The surface this nanobody covers is a patch of beta strands and a little adjoining loop, where hydrophobic side chains lie among charged and polar ones. It belongs to a Strongyloidea protein containing a translation elongation factor EFTu/EF1A C-terminal domain.

Target sequence, possibly one domain of the protein: MALMSVSSKPLCCHRFVASLFLLSHSASHICVGFQATVCIGSVRQTAAIVDMDRPFLEQGKWATVMFELMSAPEHIRSGTPLILRQGRTKGMGEVINVIED

Starting nanobody: QVQLVESGGGSVQAGGSLRLSCAASGNISGVFAMGWFRQGPGKEREGVASIRRRIGYAYYTDSVKGRFTISQDNAKNTIYLQMNSLKPEDTAMYFCAGSTNLEALIRNLELFDYWGRGTQVTVSS

The two are predicted to dock like this:
């Protein structure tokens, strides 16, 4: 794969902000406190939603979400696609900003 | 609709300390981040520190890490900047700012919606 869209260096972080589209969810919505596996390039780890720009996120909608990694910090680059999975819950999005440690 | 008022600036010798305050009034329920920016003589305005109001996470520019501490008192809608081990290079007008954008970081000056008038900090050698 060509690296034609790489624009920033990965930053070591516990927290980052992403756009998130909720594709499917077994309940009516997700909100602050929800935990799921995030996949960001080679990073695969549990993250918690610690803040959102709306009170809850329903299937078929977008939100801007602040995530906190639950285990260890990771090297994450802004602009990287994000996949979210937990049981029957699925979402997709993109890393917008990384809060360097 | 949100007003920010800084205080605590002044003159101090190198190695000294100052504590800045920024009181917010108005409807701040939609403000996700507050922080401090500074502008030295002939320089561009730059981010210094910010705090995420709901979760308390603090973020600092590299040049002030370990010397400056940002904090908040949500009962008073006030943030503080404790500035220790001050250097002449810290001389600047210091501005309080707030953002209604969740993604705003101190490197994203353009995402800060509310600004104070500033307070001068002068550090002499």
């Amino acid at each position: 794969m060509a690296l034609m869209s790489v624009s920033s260096k990965p930053l070591c972080c516990h927290r980052f902000v992403a756009s998130l589209f909720l594709l499917s969810h077994s309940a009516s919505h997700i909100c602050v406190g929800f935990q799921a596996t995030v996949c960001i390039g080679s990073v695969r780890q549990t993250a918690a939603i610690v803040d959102m720009d709306r009170p809850f996120l329903e299937q078929g909608k977008w939100a801007t979400v602040m995530f906190e990694l639950m285990s260890a910090p990771e090297h994450i680059r802004s602009g990287t696609p994000l996949i979210l999975r937990q049981g029957r819950t699925k979402g997709m999005g993109e890393v917008i900003n990384v809060i360097e440690d | 609709q949100v007003q920010l008022v800084e205080s605590g600036g002044g003159s101090v010798q190198a190695g000294g300390s100052l504590r800045l305050s920024c009181a917010a009034s108005g409807n701040i329920s939609g403000v996700f981040a507050m922080g401090w920016f500074r502008q030295g003589p002939g320089k561009e305005r730059e981010g210094v520190a910010s705090i995420r109001r709901r979760i308390g996470y603090a973020y600092y520019t590299d040049s002030v890490k370990g010397r400056f501490t940002i904090s908040q008192d949500n009962a008073k809608n006030t943030i503080y900047l404790q500035m220790n081990s001050l250097k002449p290079e810290d001389t600047a007008m210091y501005f309080c700012a707030g953002s209604t954008n969740l993604e705003a970081l101190i490197r994203n000056l353009e995402l800060f919606d509310y600004w104070g008038r500033g307070t001068q900090v002068t550090v002499s050698s």

All structures and changes in binding described here are computed predictions, not experimental observations. Numbering runs sequentially along each chain, without an antibody scheme. Each round edits the baseline, the best binder so far.

Round 1 changes alanine 33 to leucine in CDR1 and, in CDR2, arginine 52 to tyrosine, isoleucine 55 to valine and tyrosine 57 to serine. The design comes out ahead in the prediction and becomes the baseline. Where Arg52 rested only on target Met66, Tyr52 also reaches Val17 and Ile99, hydrophobic neighbours that plausibly suit a ring better than a charge. Val55 keeps target Val50 and adds Met66, while its backbone hydrogen-bonds to Arg15. Ser57 replaces packing against that arginine with a hydrogen bond and touches target Ile99.

Leu33, like the alanine, makes no stable contact. Elsewhere, binder Lys65 gains a salt bridge to target Glu100, binder Tyr59 and Leu105 leave target Ile99, and binder Arg107 loses its hydrogen bond to target Asn97. No single edit can be credited.

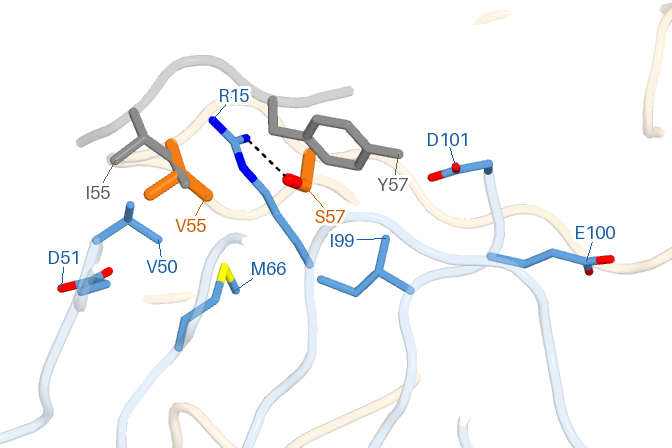
Isoleucine 55 to valine and tyrosine 57 to serine near target Arg15, Val50, Met66 and Ile99, with old side chains gray, new ones orange and target residues blue. Only one of the repeated predictions is pictured each time, with dashes for its possible hydrogen bonds; only those that persist from model to model count as bonds in the text.

Round 2 tries arginine 54 to threonine, serine 57 to glycine and, in CDR3, leucine 105 to asparagine and arginine 107 to glycine. Computed binding goes down sharply. Thr54 offers target Asp51 a hydrogen bond in place of a salt bridge, and Gly57, lacking a hydroxyl, only grazes target Arg15 and Ile99. Asn105 trades packing for a hydrogen bond to target Asn97, which apparently cannot offset the CDR2 losses.

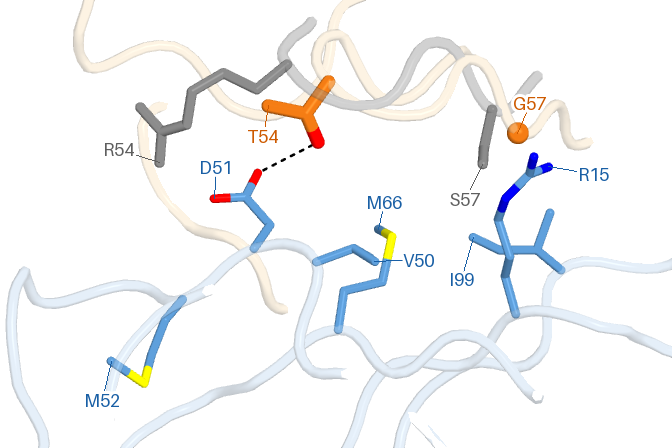
Arginine 54 to threonine and serine 57 to glycine, with target Arg15, Asp51 and Ile99.

Round 3 combines phenylalanine 32 to tryptophan, tyrosine 52 to phenylalanine, valine 55 to isoleucine and leucine 102 to threonine. The variant falls far behind in the prediction, with no reliable placement on the target. In the baseline, Phe32 covers target Asp51, Met52 and Asp53, while CDR3's Leu102 nestles against target Asp51, Met52, Thr64 and Val65. A larger ring or a small polar threonine might disturb these neighbouring contacts.

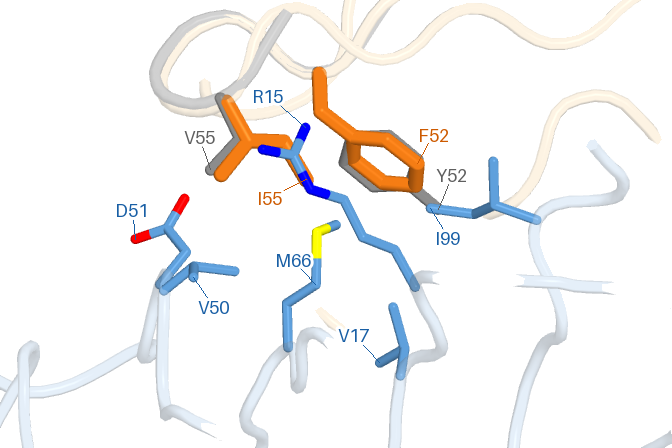
Valine 55 to isoleucine and tyrosine 52 to phenylalanine, overlaid on the baseline pose near target Val17, Val50 and Met66.

In round 4 the edits are valine 55 to isoleucine, serine 57 to threonine, glutamate 103 to aspartate and leucine 105 to methionine. The modelled interface deteriorates greatly. Three of the positions keep their contacts, but Ile55 merely leans on target Arg15, without the backbone hydrogen bond. Extra bulk may shift the loop, although so small a contact change hardly explains the size of the drop.

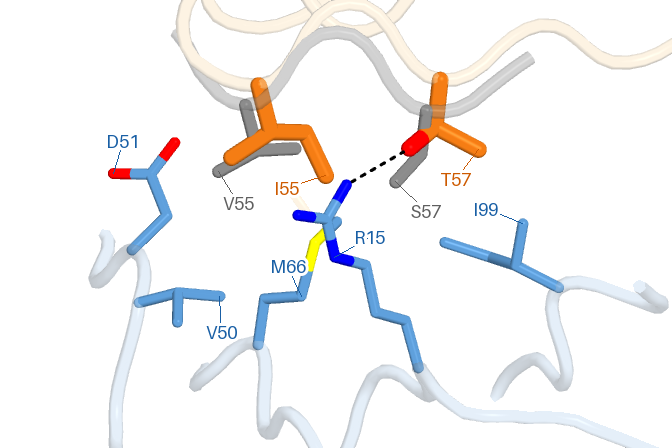
Valine 55 to isoleucine and serine 57 to threonine beside target Arg15, Val50, Met66 and Ile99.

Round 5 takes arginine 54 to tyrosine, serine 57 to alanine, leucine 105 to valine and arginine 107 to leucine. Computed binding drops steeply, and the complex is too uncertain to read. Tyrosine cannot form the salt bridge to target Asp51, nor alanine the side-chain hydrogen bond to target Arg15, so losing both polar links is a plausible cause.

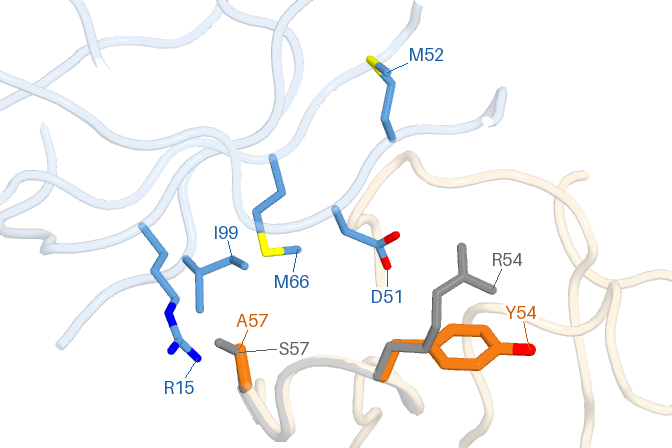
Serine 57 to alanine and arginine 54 to tyrosine, overlaid on the baseline pose near target Arg15 and Asp51.

Round 6 pairs leucine 102 to serine with arginine 107 to histidine. This design comes out far behind in the prediction and has no trustworthy pose. Arg107 only brushed target Asn97, so suspicion falls on position 102, where a small polar serine could hardly replace leucine's packing against target Met52, Thr64 and Val65.

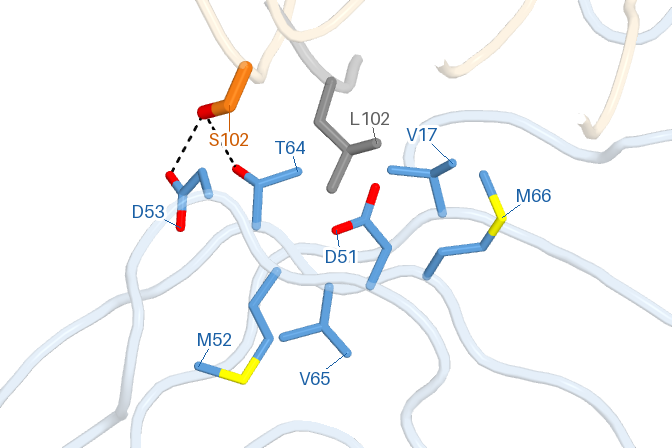
Leucine 102 to serine among target Asp51, Met52, Thr64 and Val65.

Round 7 introduces tyrosine 52 to lysine, tyrosine 59 to lysine, leucine 102 to isoleucine and arginine 107 to leucine. The modelled interface deteriorates severely, leaving the binder's position unresolved. Lys52 would bring a charge to the target's hydrophobic Val17, Met66 and Ile99. Isoleucine keeps position 102 nonpolar but branches closer to the backbone and may fit differently. These effects cannot be separated here.

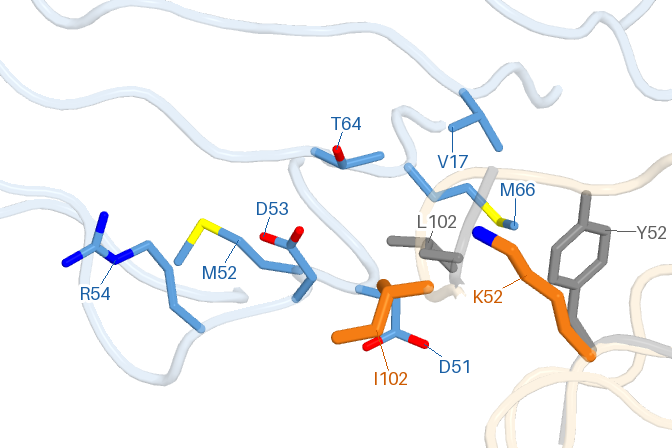
Leucine 102 to isoleucine and tyrosine 52 to lysine, overlaid on the baseline pose near target Val17, Met52, Thr64 and Met66.

Round 8 changes glutamate 103 to serine and arginine 107 to serine. Computed binding goes up, and both edits join the baseline. Ser103 keeps the packing on target Ile96 and the backbone hydrogen bond to Asn97, neither of which requires a carboxylate. Ser107 gives up a marginal touch on that asparagine. Shedding long, flexible charged side chains may help, but the contacts do not explain the gain.

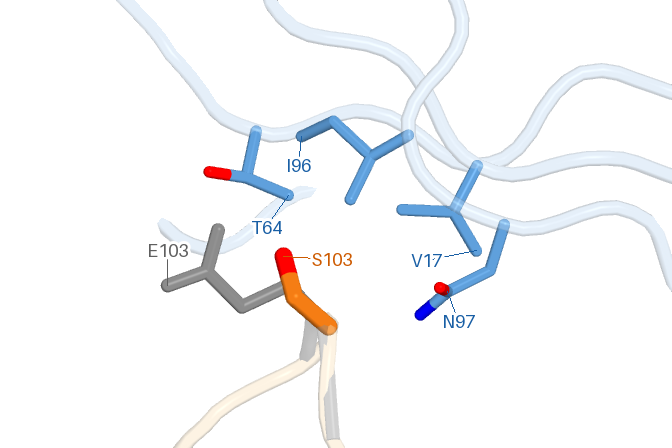
Glutamate 103 to serine beside target Ile96 and Asn97.

Round 9 tests serine 57 to threonine with leucine 102 to asparagine. The prediction puts it far behind the new baseline and yields no dependable pose. Thr57 kept serine's contacts in round 4, though that design also lost. Asn102 seems the likelier cause: it is close to leucine in size but would set a polar amide against target Met52 and Val65.

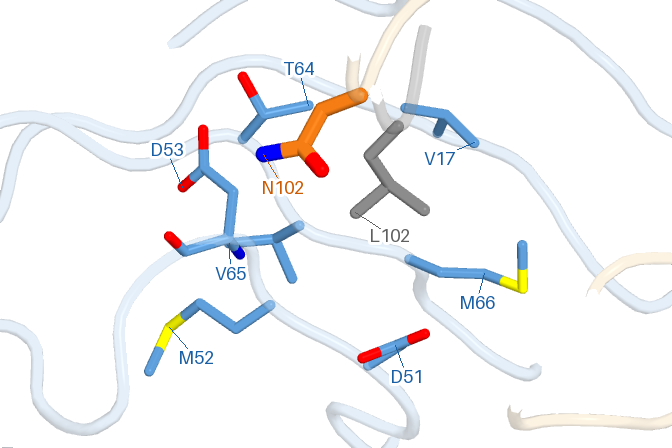
Leucine 102 to asparagine, overlaid on the baseline pose near target Met52, Thr64 and Val65.

Round 10 brings phenylalanine 32 to serine, tyrosine 52 to aspartate, leucine 102 to lysine and leucine 105 to isoleucine. Computed binding falls a long way, and no clear docking emerges. Two packing rings disappear, and charges arrive where Tyr52 met target Met66 and Ile99 and where Leu102 met target Met52. Burying a charge without a partner is costly, which may contribute.

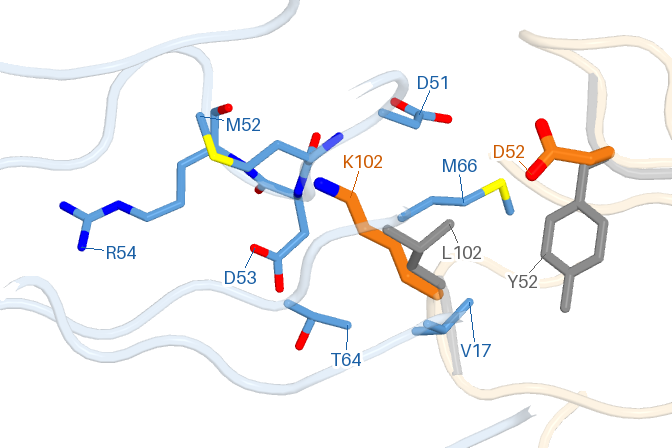
Leucine 102 to lysine and tyrosine 52 to aspartate, overlaid on the baseline pose near target Met52, Thr64 and Met66.

For round 11, the edits are phenylalanine 32 to leucine, arginine 54 to leucine, valine 55 to phenylalanine and leucine 105 to phenylalanine. The modelled interface deteriorates heavily, and its geometry is uncertain. In this baseline Arg54 both pairs with target Asp51 and hydrogen-bonds to the backbone of target Met52; a leucine side chain can do neither. Phe55 may also be too large for valine's place against target Val50 and Met66.

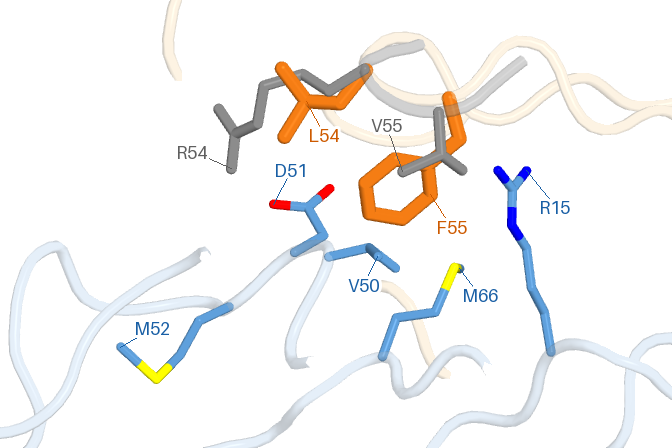
Valine 55 to phenylalanine and arginine 54 to leucine, overlaid on the baseline pose near target Val50, Asp51 and Met66.

Round 12 changes phenylalanine 32 to isoleucine, tyrosine 52 to leucine, serine 57 to asparagine and leucine 102 to arginine. It comes out far behind in the prediction, without a credible bound arrangement. Positions 32 and 52 stay hydrophobic but lose their flat rings, and Arg102 would bring bulk and charge against target Met52, Thor64 and Val65. Any of these could spoil the fit.

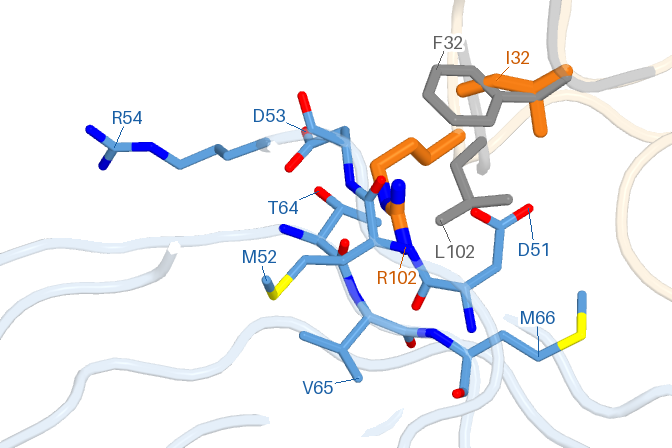
Leucine 102 to arginine and phenylalanine 32 to isoleucine, overlaid on the baseline pose near target Asp51, Met52 and Asp53.

Round 13 combines alanine 58 to threonine in CDR2 with asparagine 101 to aspartate, leucine 109 to proline and leucine 111 to glutamine in CDR3. The modelled interface improves, and all four edits are carried forward. None of the old residues held the target steadily, and among the new ones only Thr58 even grazes it, at Ile99. The contacts therefore offer little explanation. An indirect effect is possible, such as proline restricting the shape of CDR3.

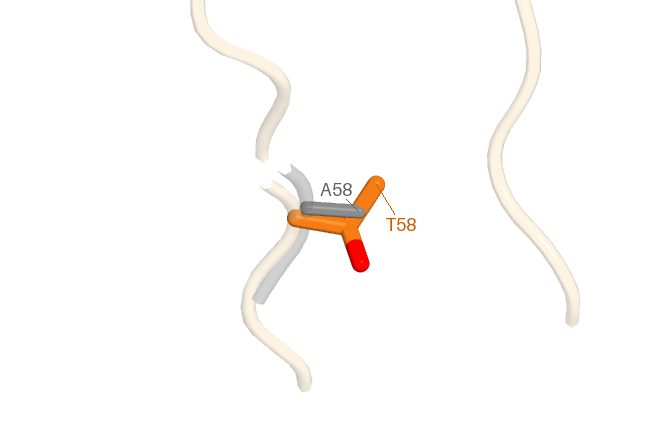
Alanine 58 to threonine, with no target residue near enough to be drawn.

Round 14 pairs tyrosine 52 to serine with arginine 54 to leucine. Computed binding goes down steeply, and the binder cannot be placed with confidence. Serine is probably too short to span target Met66 and Ile99, and leucine has no charge to offer target Asp51. An unedited CDR3 appears unable to make up for these CDR2 changes.

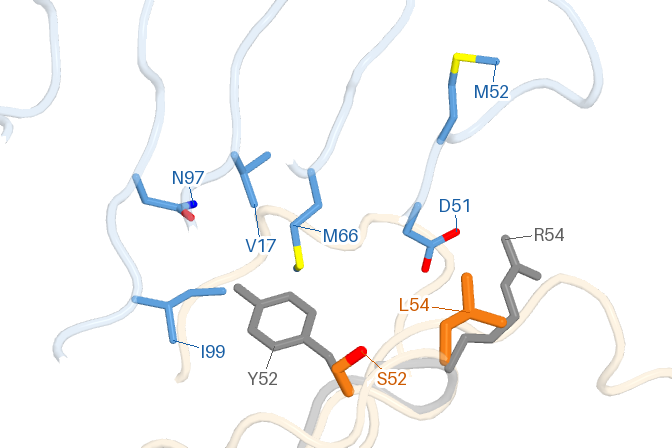
Arginine 54 to leucine and tyrosine 52 to serine, overlaid on the baseline pose near target Asp51, Met66 and Ile99.

Round 15 tries arginine 54 to tyrosine, valine 55 to lysine, serine 57 to glycine and leucine 102 to methionine. The variant lands far behind in the prediction, its pose unsettled. It lacks the side chains that bonded to target Asp51 and Arg15, and Lys55 would put a positive charge near that arginine. With so much altered, methionine at 102 cannot be judged alone.

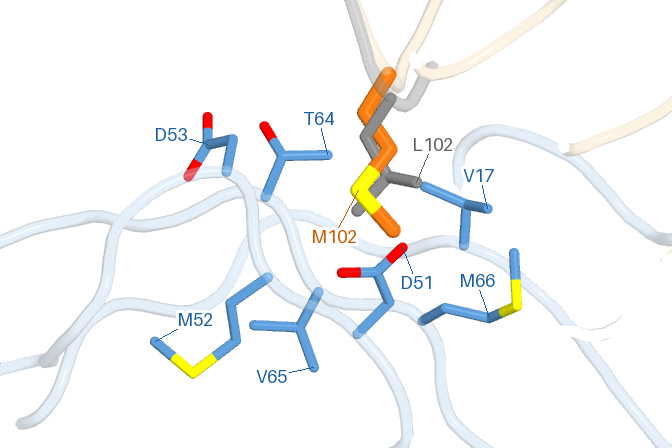
Leucine 102 to methionine among target Asp51, Met52, Thr64 and Val65.

Round 16 takes serine 57 to tryptophan and alanine 104 to leucine. A large fall in computed binding follows. Trp57 spreads across target Arg15, Val50, Met66, Phe67 and Ile99 but loses the hydrogen bond to Arg15, while Leu104, like the alanine, only skims target Asn97. Binder Lys65 and Leu102 gain contacts, yet Phe32 leaves target Asp51 and Met52, and Tyr52 leaves target Ile99. The large ring seems to win its contacts by displacing more useful ones.

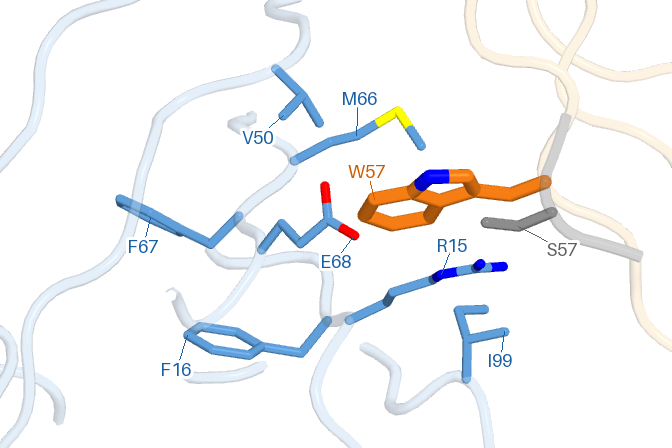
Serine 57 to tryptophan with target Arg15, Val50, Met66, Phe67 and Ile99.

Round 17 changes valine 55 to isoleucine, serine 57 to tyrosine, aspartate 101 to asparagine and glutamate 110 to aspartate. The modelled interface deteriorates greatly. With the starting residues back at 55 and 57, both hydrogen bonds to target Arg15 vanish, and a new one from Tyr57 to the backbone of target Glu100 apparently does not compensate. Binder positions 101 and 110 still make no steady contact, though indirect effects remain possible.

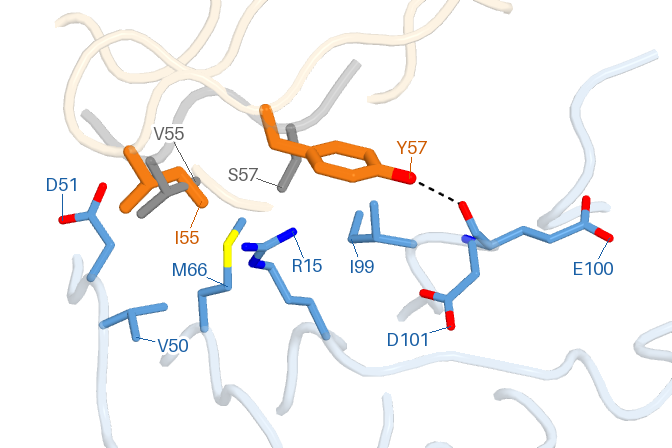
Valine 55 to isoleucine and serine 57 to tyrosine near target Arg15, Val50, Ile99 and Glu100.

The best design is the baseline from round 13, which carries the edits of rounds 1, 8 and 13. It comes out far ahead of the start in the prediction, and its interface is modelled with confidence.

Final nanobody: QVQLVESGGGSVQAGGSLRLSCAASGNISGVFLMGWFRQGPGKEREGVASIYRRVGSTYYTDSVKGRFTISQDNAKNTIYLQMNSLKPEDTAMYFCAGSTDLSALISNPEQFDYWGRGTQVTVSS

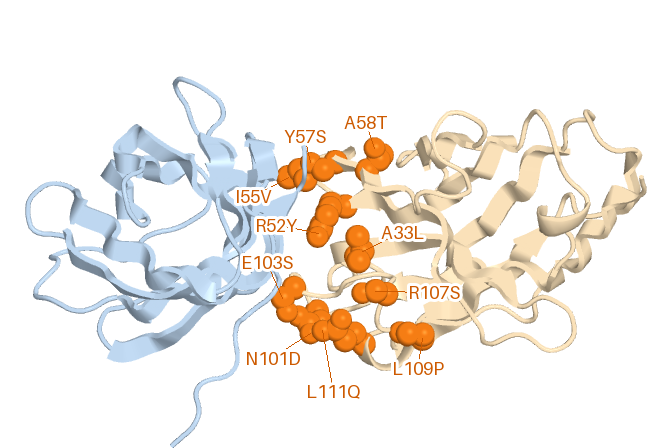
The whole final complex, with the target pale blue, the binder pale orange and side chains that differ from the start as orange spheres.

Against this target, the predictions favor close hydrophobic packing flanked by a few well-placed polar bonds. The packing comes from binder Leu102 against target Met52, Thr64 and Val65, binder Tyr52 over target Met66 and Ile99, and binder Phe32 along target Asp51 to Asp53. Every variant that replaced one of these three fell far behind, although always alongside other edits.

In CDR2, the predictions favor arginine at 54 for a salt bridge with target Asp51, and compact residues at 55 and 57: a valine whose backbone can reach target Arg15 and a serine that hydrogen-bonds to the same residue. In CDR3, serine suffices at 103 to meet target Ile96 and Asn97, and Leu105 rests against that asparagine. Binder positions with little contact, including 58, 101, 107, 109 and 111, leave room for change, and edits there accompanied predicted gains for reasons that remain unclear.

The edits to avoid, on these predictions, are polar or charged replacements for Leu102, loss of the rings at 32 and 52, a neutral residue at 54, removal of the hydroxyl at 57, and added bulk at 55 or 57, even when it touches more of the target.